A binder to this site had to deal with a surface of helices and loops on which nonpolar side chains lay among acidic and other polar groups. Covering nonpolar groups releases water favorably, but covering a carboxylate is costly unless its hydrogen bonds are replaced. The target was a lysozyme inhibitor LprI N-terminal domain-containing protein from Acetobacteraceae, and the binder was a nanobody. All structures and binding outcomes here were computed, and none was measured.

Target sequence: MKPVWVLFLAIYLLASPAGAQTIRTDYPACDLMAQHELVGTVGAEITDPQQAHIAERANILQADIGTARKARRISQRLADRLWRKVEDVRKNANTLKRNQAFLGAAERASYDRQLDSIAGTLCR

Starting nanobody: DVQLVESGGGVVQPGGSLRLSCVASGYTFRFFLAGWYRQAPGKEREKVAHIYYSGSTSYADSAKGRFTISRDESKNTVYLQMNSLRPEDTAAYYCRALLPGSPDYYWGQGTLVTVSS

Folding the sequences together gives this model.
């Protein structure tokens, strides 16, 4: 009984936060549930609510990339790459809205998945 | 151009309350995200609370149930109501906001909270 319990305790301790990757919950972009629920600002330039959601999410993620770079938690090369990937998502959403006059739920979900992947790289 | 100015810090006994204010100047206070952070002596700065433009909020575990973040757009102000204060809440408290048209967060200068008997 003792060896089995010691083994389980040791495995559990090795999986504990000591030595594990830190989830960056202090970065708003890393809270994916909150990010998916963002209600973007609709106005004269962005009139589609789903486009506004993607734009606001992109703004937060780009600001958090900048914060991580200033803290030297990521290299300049990685920060530039992630920033450009977010900008590409923003531009693609803007182009699609311009071409079809709206964004549907499927398109929003696709852009959200792309932003999730970028955030996953930042937040690890 | 834009400044965030915190106020409402002070010395309070354990179990007491304080309300911190963060006033934006030089701009109509519209933010994608605002929040409160704190830094105790010898420790890293940590999240206390966030508020999004939608009104959605998020709290650090140490703040849940005791602290409330809110805003008043008519006064360009974000608040932190701190109740049931403990000695471990002693820190400099900083306001932070992400504003439209800015690639970076703005920070306030900080306001000191001391919880001591």
């Amino acid at each position: 009984m003792k060896p089995v319990w010691v083994l389980f305790l040791a495995i559990y301790l090795l999986a504990s936060p000591a030595g594990a990757q830190t989830i960056r919950t202090d970065y708003p972009a890393c809270d994916l549930m909150a990010q998916h629920e963002l209600v973007g600002t609709v106005g004269a330039e962005i009139t589609d609510p789903q486009q506004a959601h993607i734009a606001e999410r992109a703004n937060i993620l780009q600001a958090d990339i900048g914060t991580a770079r200033k803290a030297r938690r990521i290299s300049q090369r990685l920060a530039d790459r992630l920033w450009r990937k977010v900008e590409d998502v923003r531009k693609n959403a803007n182009t699609l809205k311009r071409n079809q006059a709206f964004l549907g739920a499927a398109e929003r979900a696709s852009y959200d998945r792309q932003l999730d992947s970028i955030a996953g790289t930042l937040c690890r | 151009d834009v400044q965030l100015v915190e106020s409402g810090g002070g010395v309070v006994q354990p179990g007491g309350s304080l309300r911190l204010s963060c006033v934006a100047s030089g701009y109509t206070f519209r933010f994608f995200l605002a929040g409160w952070y704190r830094q105790a002596p010898g420790k890293e700065r940590e999240k206390v609370a966030h508020i999004y433009y939608s009104g959605s909020t998020s709290y650090a575990d140490s703040a849940k149930g005791r602290f409330t973040i809110s805003r008043d757009e008519s006064k360009n102000t974000v608040y932190l109501q701190m109740n049931s204060l403990r000695p471990e809440d002693t820190a400099a408290y900083y306001c932070r906001a992400l504003l439209p048209g800015s690639p970076d967060y703005y920070w306030g200068q900080g306001t000191l909270v001391t919880v001591s008997s």

Numbering ran sequentially along each chain, without an antibody scheme. In the starting model, binder F32 in CDR1 lay against target E56 and N59, while binder L33 (CDR1) and H50 (CDR2) met target P28. Y52 in CDR2 covered target L38 and I60. In CDR3, L98 rested on target I60 and A63, D104 paired with target K70, and Y105 touched target A63 and hydrogen-bonded to D64. Each trial edited the template, the best design up to that point, and was compared with it.

Trial 1, P100->R in CDR3, gave a better predicted binder. The proline had made no lasting contact, whereas the arginine hydrogen-bonded to target T41. Binder Y37 and R96 also gained contacts with target D26. A long, flexible donor plausibly reached a polar partner that the proline ring could not, and this design became the template.

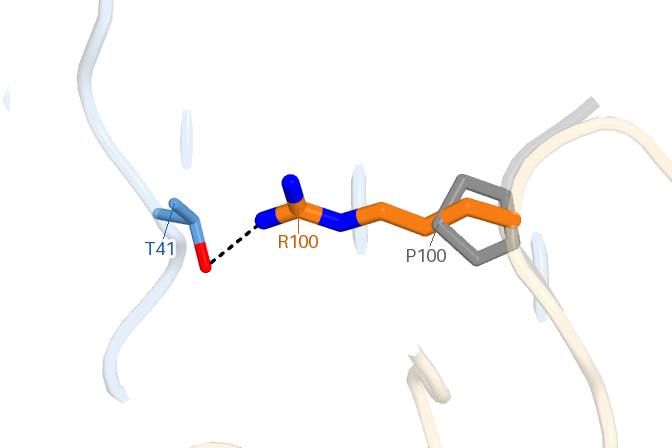
P100->R is shown near target T41, with the old side chain in gray, the new one in orange and the target in blue. Throughout, dashed lines are the polar contacts of just the one model drawn; the discussion ignores those that don't recur across predictions.

Trial 2 combined Y52->G in CDR2 with R100->P and was strongly disfavored by the calculation. Binder Y52 had contacted target A34, L38 and I60 and hydrogen-bonded to Q35, but the variant could not be placed reliably on the target. Because P100 merely restored the starting residue, loss of the tyrosine was the likelier reason that no clear complex emerged. The template was retained.

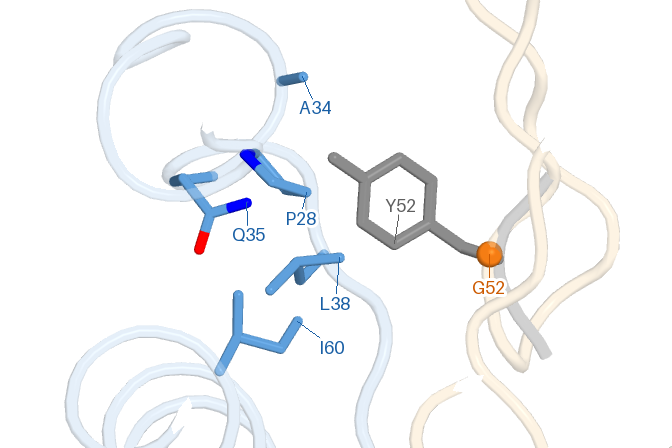
Y52->G is shown with target P28, A34, Q35, L38 and I60, with the variant laid onto the template's pose.

In trial 3, S58->R in CDR2 and Y105->D left predicted binding essentially unchanged. Binder R58 replaced the serine's hydrogen bond to target D31 with salt bridges to D31 and E37. D105 kept contact with target A63 but hydrogen-bonded to T67 instead of D64, and the nanobody shifted. Gains and losses may have canceled, and neither edit was kept.

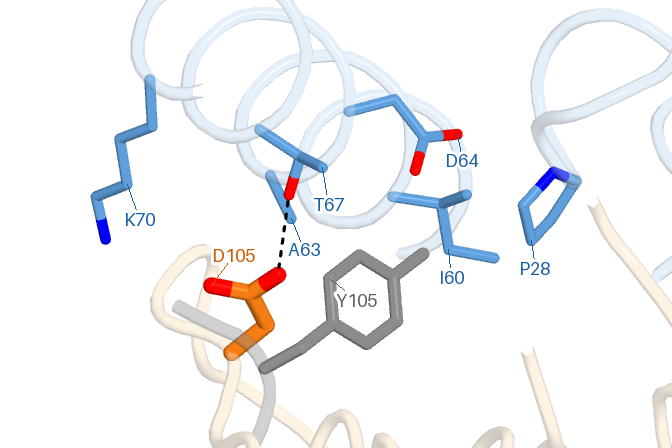
Y105->D is shown with target P28, I60, A63, D64, T67 and K70.

Trial 4 introduced F32->L and, in CDR3, P103->N, which together were predicted to boost binding greatly. Binder L32 kept the contact with target E56 and exchanged N59 for I60, a natural partner for an aliphatic side chain. Where P103 had only grazed target A63, N103 contacted N59, hydrogen-bonded to Q62 and formed a backbone-to-backbone hydrogen bond with A63. Unlike proline, asparagine has both a backbone NH and a side-chain amide to offer. Binder framework residues E44 and K47 also gained contacts with target R73 and D26, respectively. The credit could not be divided between the edits, and both entered the template.

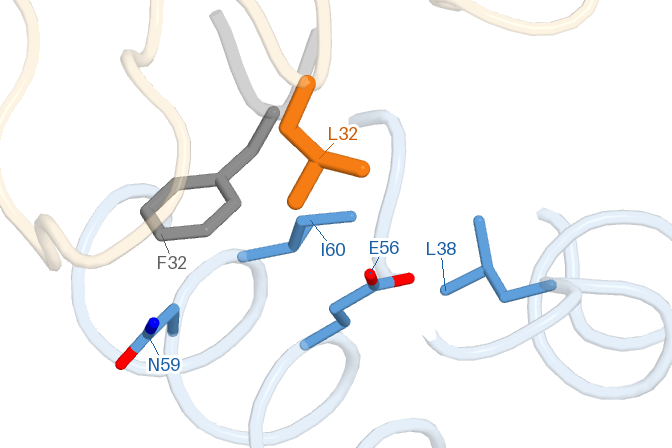
F32->L is shown with target L38, E56, N59 and I60.

Trial 5, S56->G in CDR2, was about neutral in the calculation. Neither residue made a persistent contact, which was consistent with the result, although binder Y37 lost a hydrogen bond to the backbone of target D26. The template kept S56.

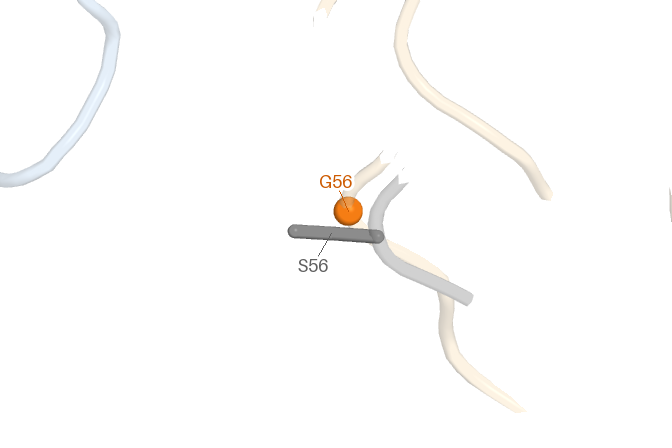
S56->G is shown with no target residue close enough to be drawn.

Trial 6, L98->I, produced a much poorer predicted binder. Binder L98 had spanned target I60 and A63, but isoleucine touched only A63. The pose moved, and the binder's L32 and K47 lost their contacts with target E56 and D26, respectively. Since the two side chains are isomers, shape was the probable cause: branching nearer the backbone appeared to fit this patch less well. The edit was discarded.

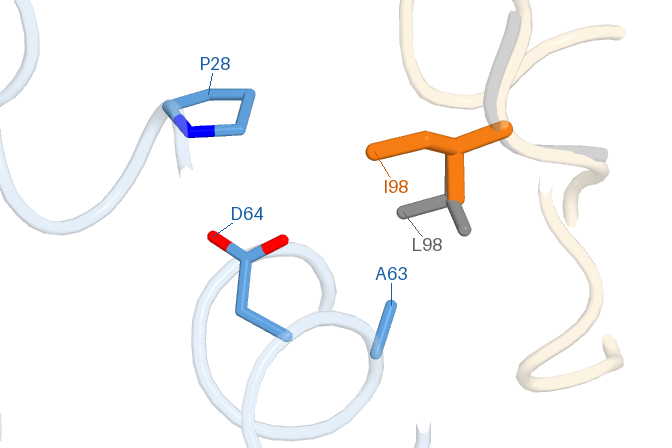
L98->I is shown with target P28, A63 and D64, with the old binder laid onto the new pose.

Trial 7 paired L33->I with Y105->W and made little difference to predicted binding. Binder I33 still met target P28 and added I60. W105 retained the contact with target A63 and the hydrogen bond to D64, and also reached P28. These conservative replacements seemed to preserve the chemistry of both positions, since an indole can donate a hydrogen bond much as a phenol does. The template stayed as it was.

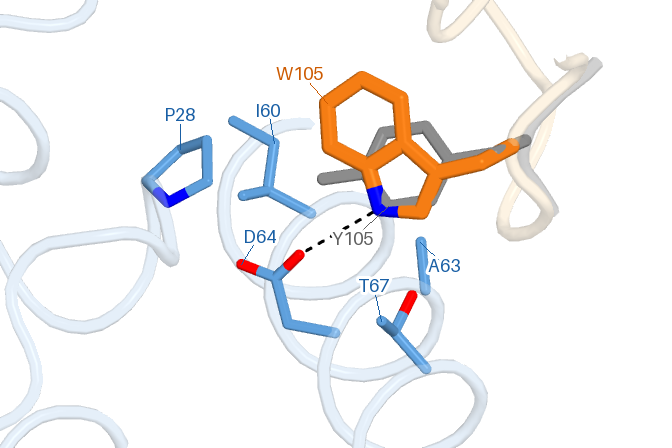
Y105->W is shown with target P28, I60, A63, D64 and T67.

In trial 8, R96->I in CDR3 together with L98->I was predicted to diminish binding sharply. Binder R96 had brushed target P28 and D64, whereas I96 made no regular contact. I98 again missed target I60, and the pose again shifted. L98->I had already caused a large predicted loss alone, so little could be inferred about position 96. Neither edit was adopted.

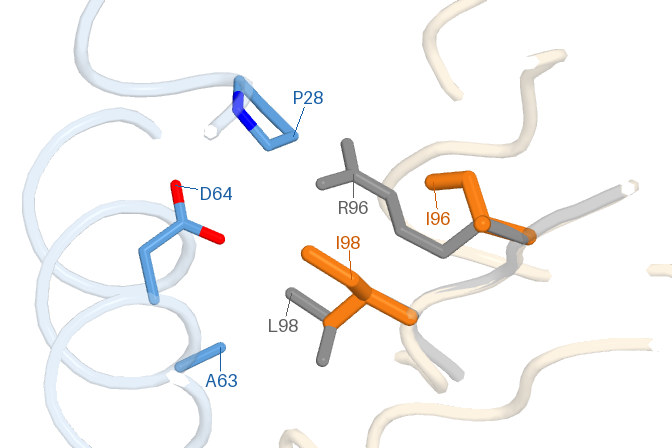
L98->I and R96->I are shown with target P28, A63 and D64, with the old binder laid onto the new pose.

Trial 9, Y52->N with D104->K, was heavily disfavored by the calculation. Binder Y52 had touched target L38 and hydrogen-bonded to Q35, but in the shifted complex N52 lay against T25. The charge reversal at binder position 104 removed the salt bridge to target K70 and left the new lysine without a partner. Either the missing ring or the lost ion pair could have been responsible, and both edits were dropped.

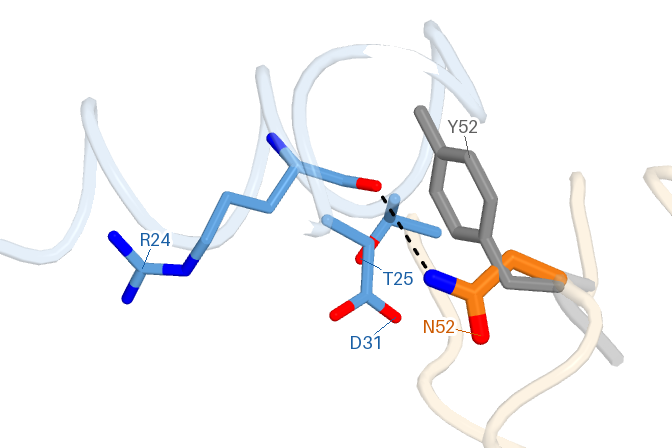
Y52->N is shown with target R24, T25 and D31, with the old binder laid onto the new pose.

Trial 10 tested L32->M with Y52->R and yielded a far poorer predicted binder. No dependable binding geometry was obtained, so nothing could be said about what replaced the binder's contacts from L32 to target E56 and I60, or from Y52 to Q35 and L38. The result resembled the earlier losses of the ring at position 52, although the methionine may have contributed. The template was unchanged.

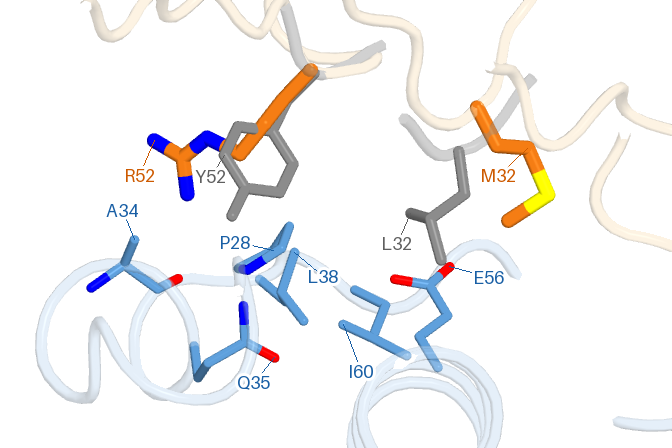
Y52->R and L32->M are shown with target P28, A34, Q35, L38, E56 and I60, with the variant laid onto the template's pose.

In trial 11, L32->Y and the CDR3 edit S102->Q were predicted to diminish binding. Binder Y32 kept target E56 and I60 and added a hydrogen bond to N59, while Q102 lost the serine's slight contact with N59. The pose shifted, and binder N103 lost its contacts with target N59 and Q62. The new bond may thus have come at the expense of CDR3, and the pair was not kept.

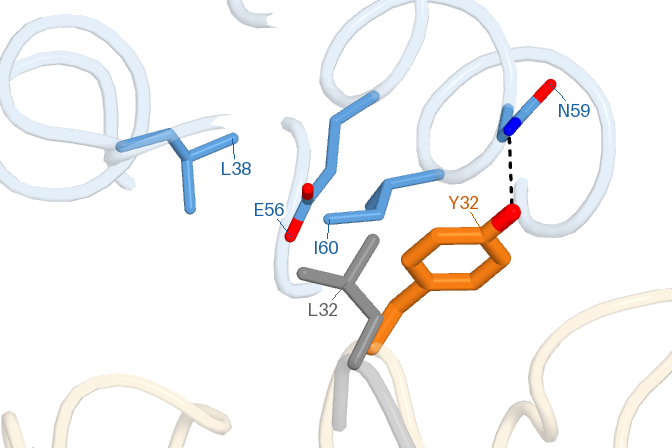
L32->Y is shown with target L38, E56, N59 and I60.

Trial 12, L33->W with Y52->F, gave a markedly poorer predicted binder. Binder W33 still touched target P28. F52 contacted target A34, L38 and I60 but could not hydrogen-bond to Q35, and the salt bridge from binder E44 to target R73 disappeared. The missing hydroxyl or the bulk of tryptophan may have mattered, though the contacts did not fully explain so large a decline. Both edits were set aside.

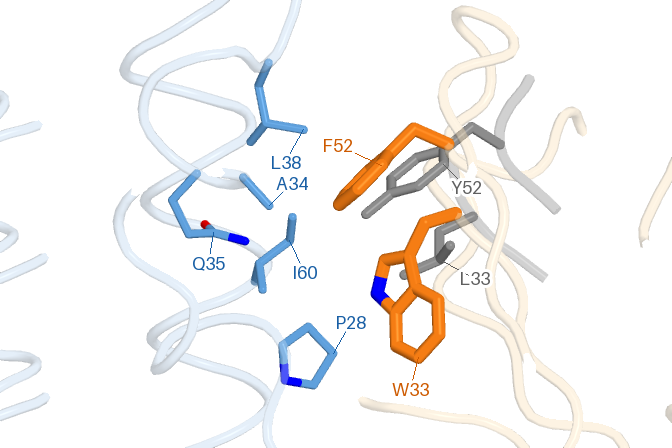
Y52->F and L33->W are shown with target P28, A34, Q35, L38 and I60.

Trial 13 combined L32->R with R100->N and was disfavored by the calculation. Binder R32 formed a salt bridge with target E56 and touched N59 and I60, but the shorter N100 no longer reached T41. The nanobody shifted, rearranging its framework contacts around target T25 and D26. The added ion pair apparently did not compensate for the other changes, and the template stood.

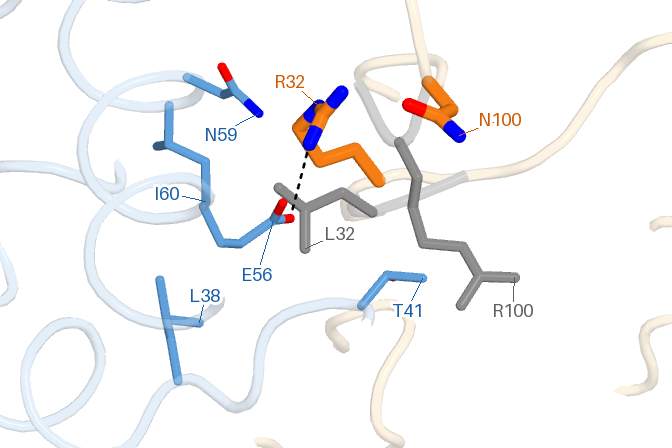
L32->R and R100->N are shown with target L38, T41, E56, N59 and I60.

In trial 14, L33->V and the CDR2 edit Y53->S were favored by the calculation. Binder V33 maintained the contact with target P28, and S53 lightly touched L38 and E56, where the tyrosine had made no sustained contact. The main gains lay at neighboring binder residues. Y52 gave up its bond to target Q35 to lie against P28 and hydrogen-bond to its backbone, and S56 gained a hydrogen bond to target E37. The smaller side chains may have let CDR2 settle differently, although neither was tested alone. Both were carried into the template.

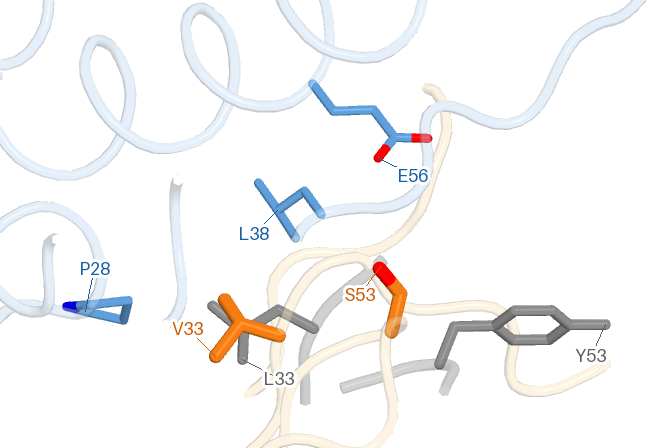
L33->V and Y53->S are shown with target P28, L38 and E56.

Trial 15, L32->S, was predicted to diminish binding. The serine still touched target E56 and I60, but binder R100 lost a salt bridge it had made with E56 in the template. A small polar side chain presumably covered I60 less effectively than leucine, and L32 was retained.

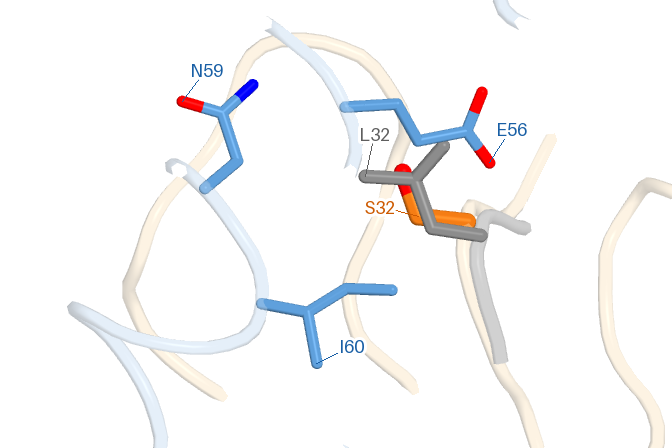
L32->S is shown with target E56, N59 and I60.

The best design was that of trial 14, which carried F32->L, L33->V, Y53->S, P100->R and P103->N. It was a far better predicted binder than the starting nanobody, and its interface was modelled with confidence.

Final nanobody: DVQLVESGGGVVQPGGSLRLSCVASGYTFRFLVAGWYRQAPGKEREKVAHIYSSGSTSYADSAKGRFTISRDESKNTVYLQMNSLRPEDTAAYYCRALLRGSNDYYWGQGTLVTVSS

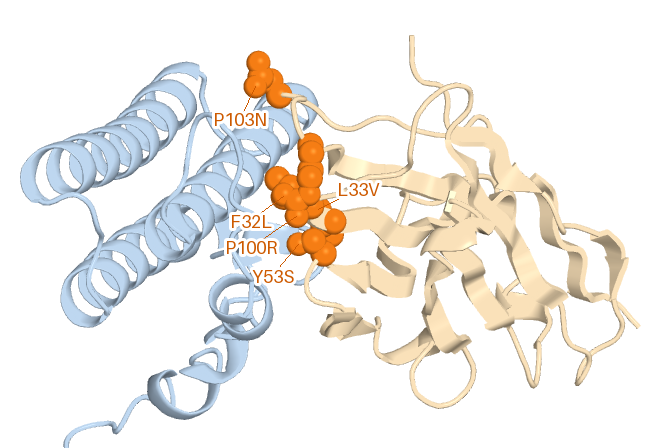
The whole final complex is shown with the target in pale blue, the binder in pale orange and the side chains that differed from the start as orange spheres.

Overall, the predictions favored aliphatic cover for target I60, A63 and P28, surrounded by polar partners. On the binder, this meant leucine at 98, leucine at 32 and a compact aliphatic residue at 33. Every variant lacking Y52 was strongly disfavored, although each carried a second edit. Binder R100 supplied a long, cationic donor for target T41 and E56, D104 an acid for K70, and Y105 an aromatic donor for D64, a role that tryptophan also filled. Binder Y37, K47 and H50 met the target loop spanning T25 to P28, while S56 and S58 hydrogen-bonded to target E37 and D31. N103 and S53 arrived in favored pairs, but neither was among the main contacts of the final model.

The calculations argued most directly against isoleucine at binder position 98 and serine at 32. From paired edits, they also cautioned against replacing Y52, placing tryptophan at 33, reversing the charge at 104 or shortening R100. Variants that added salt bridges or hydrogen bonds through R58, R32 or Y32 shifted the pose and brought no predicted gain.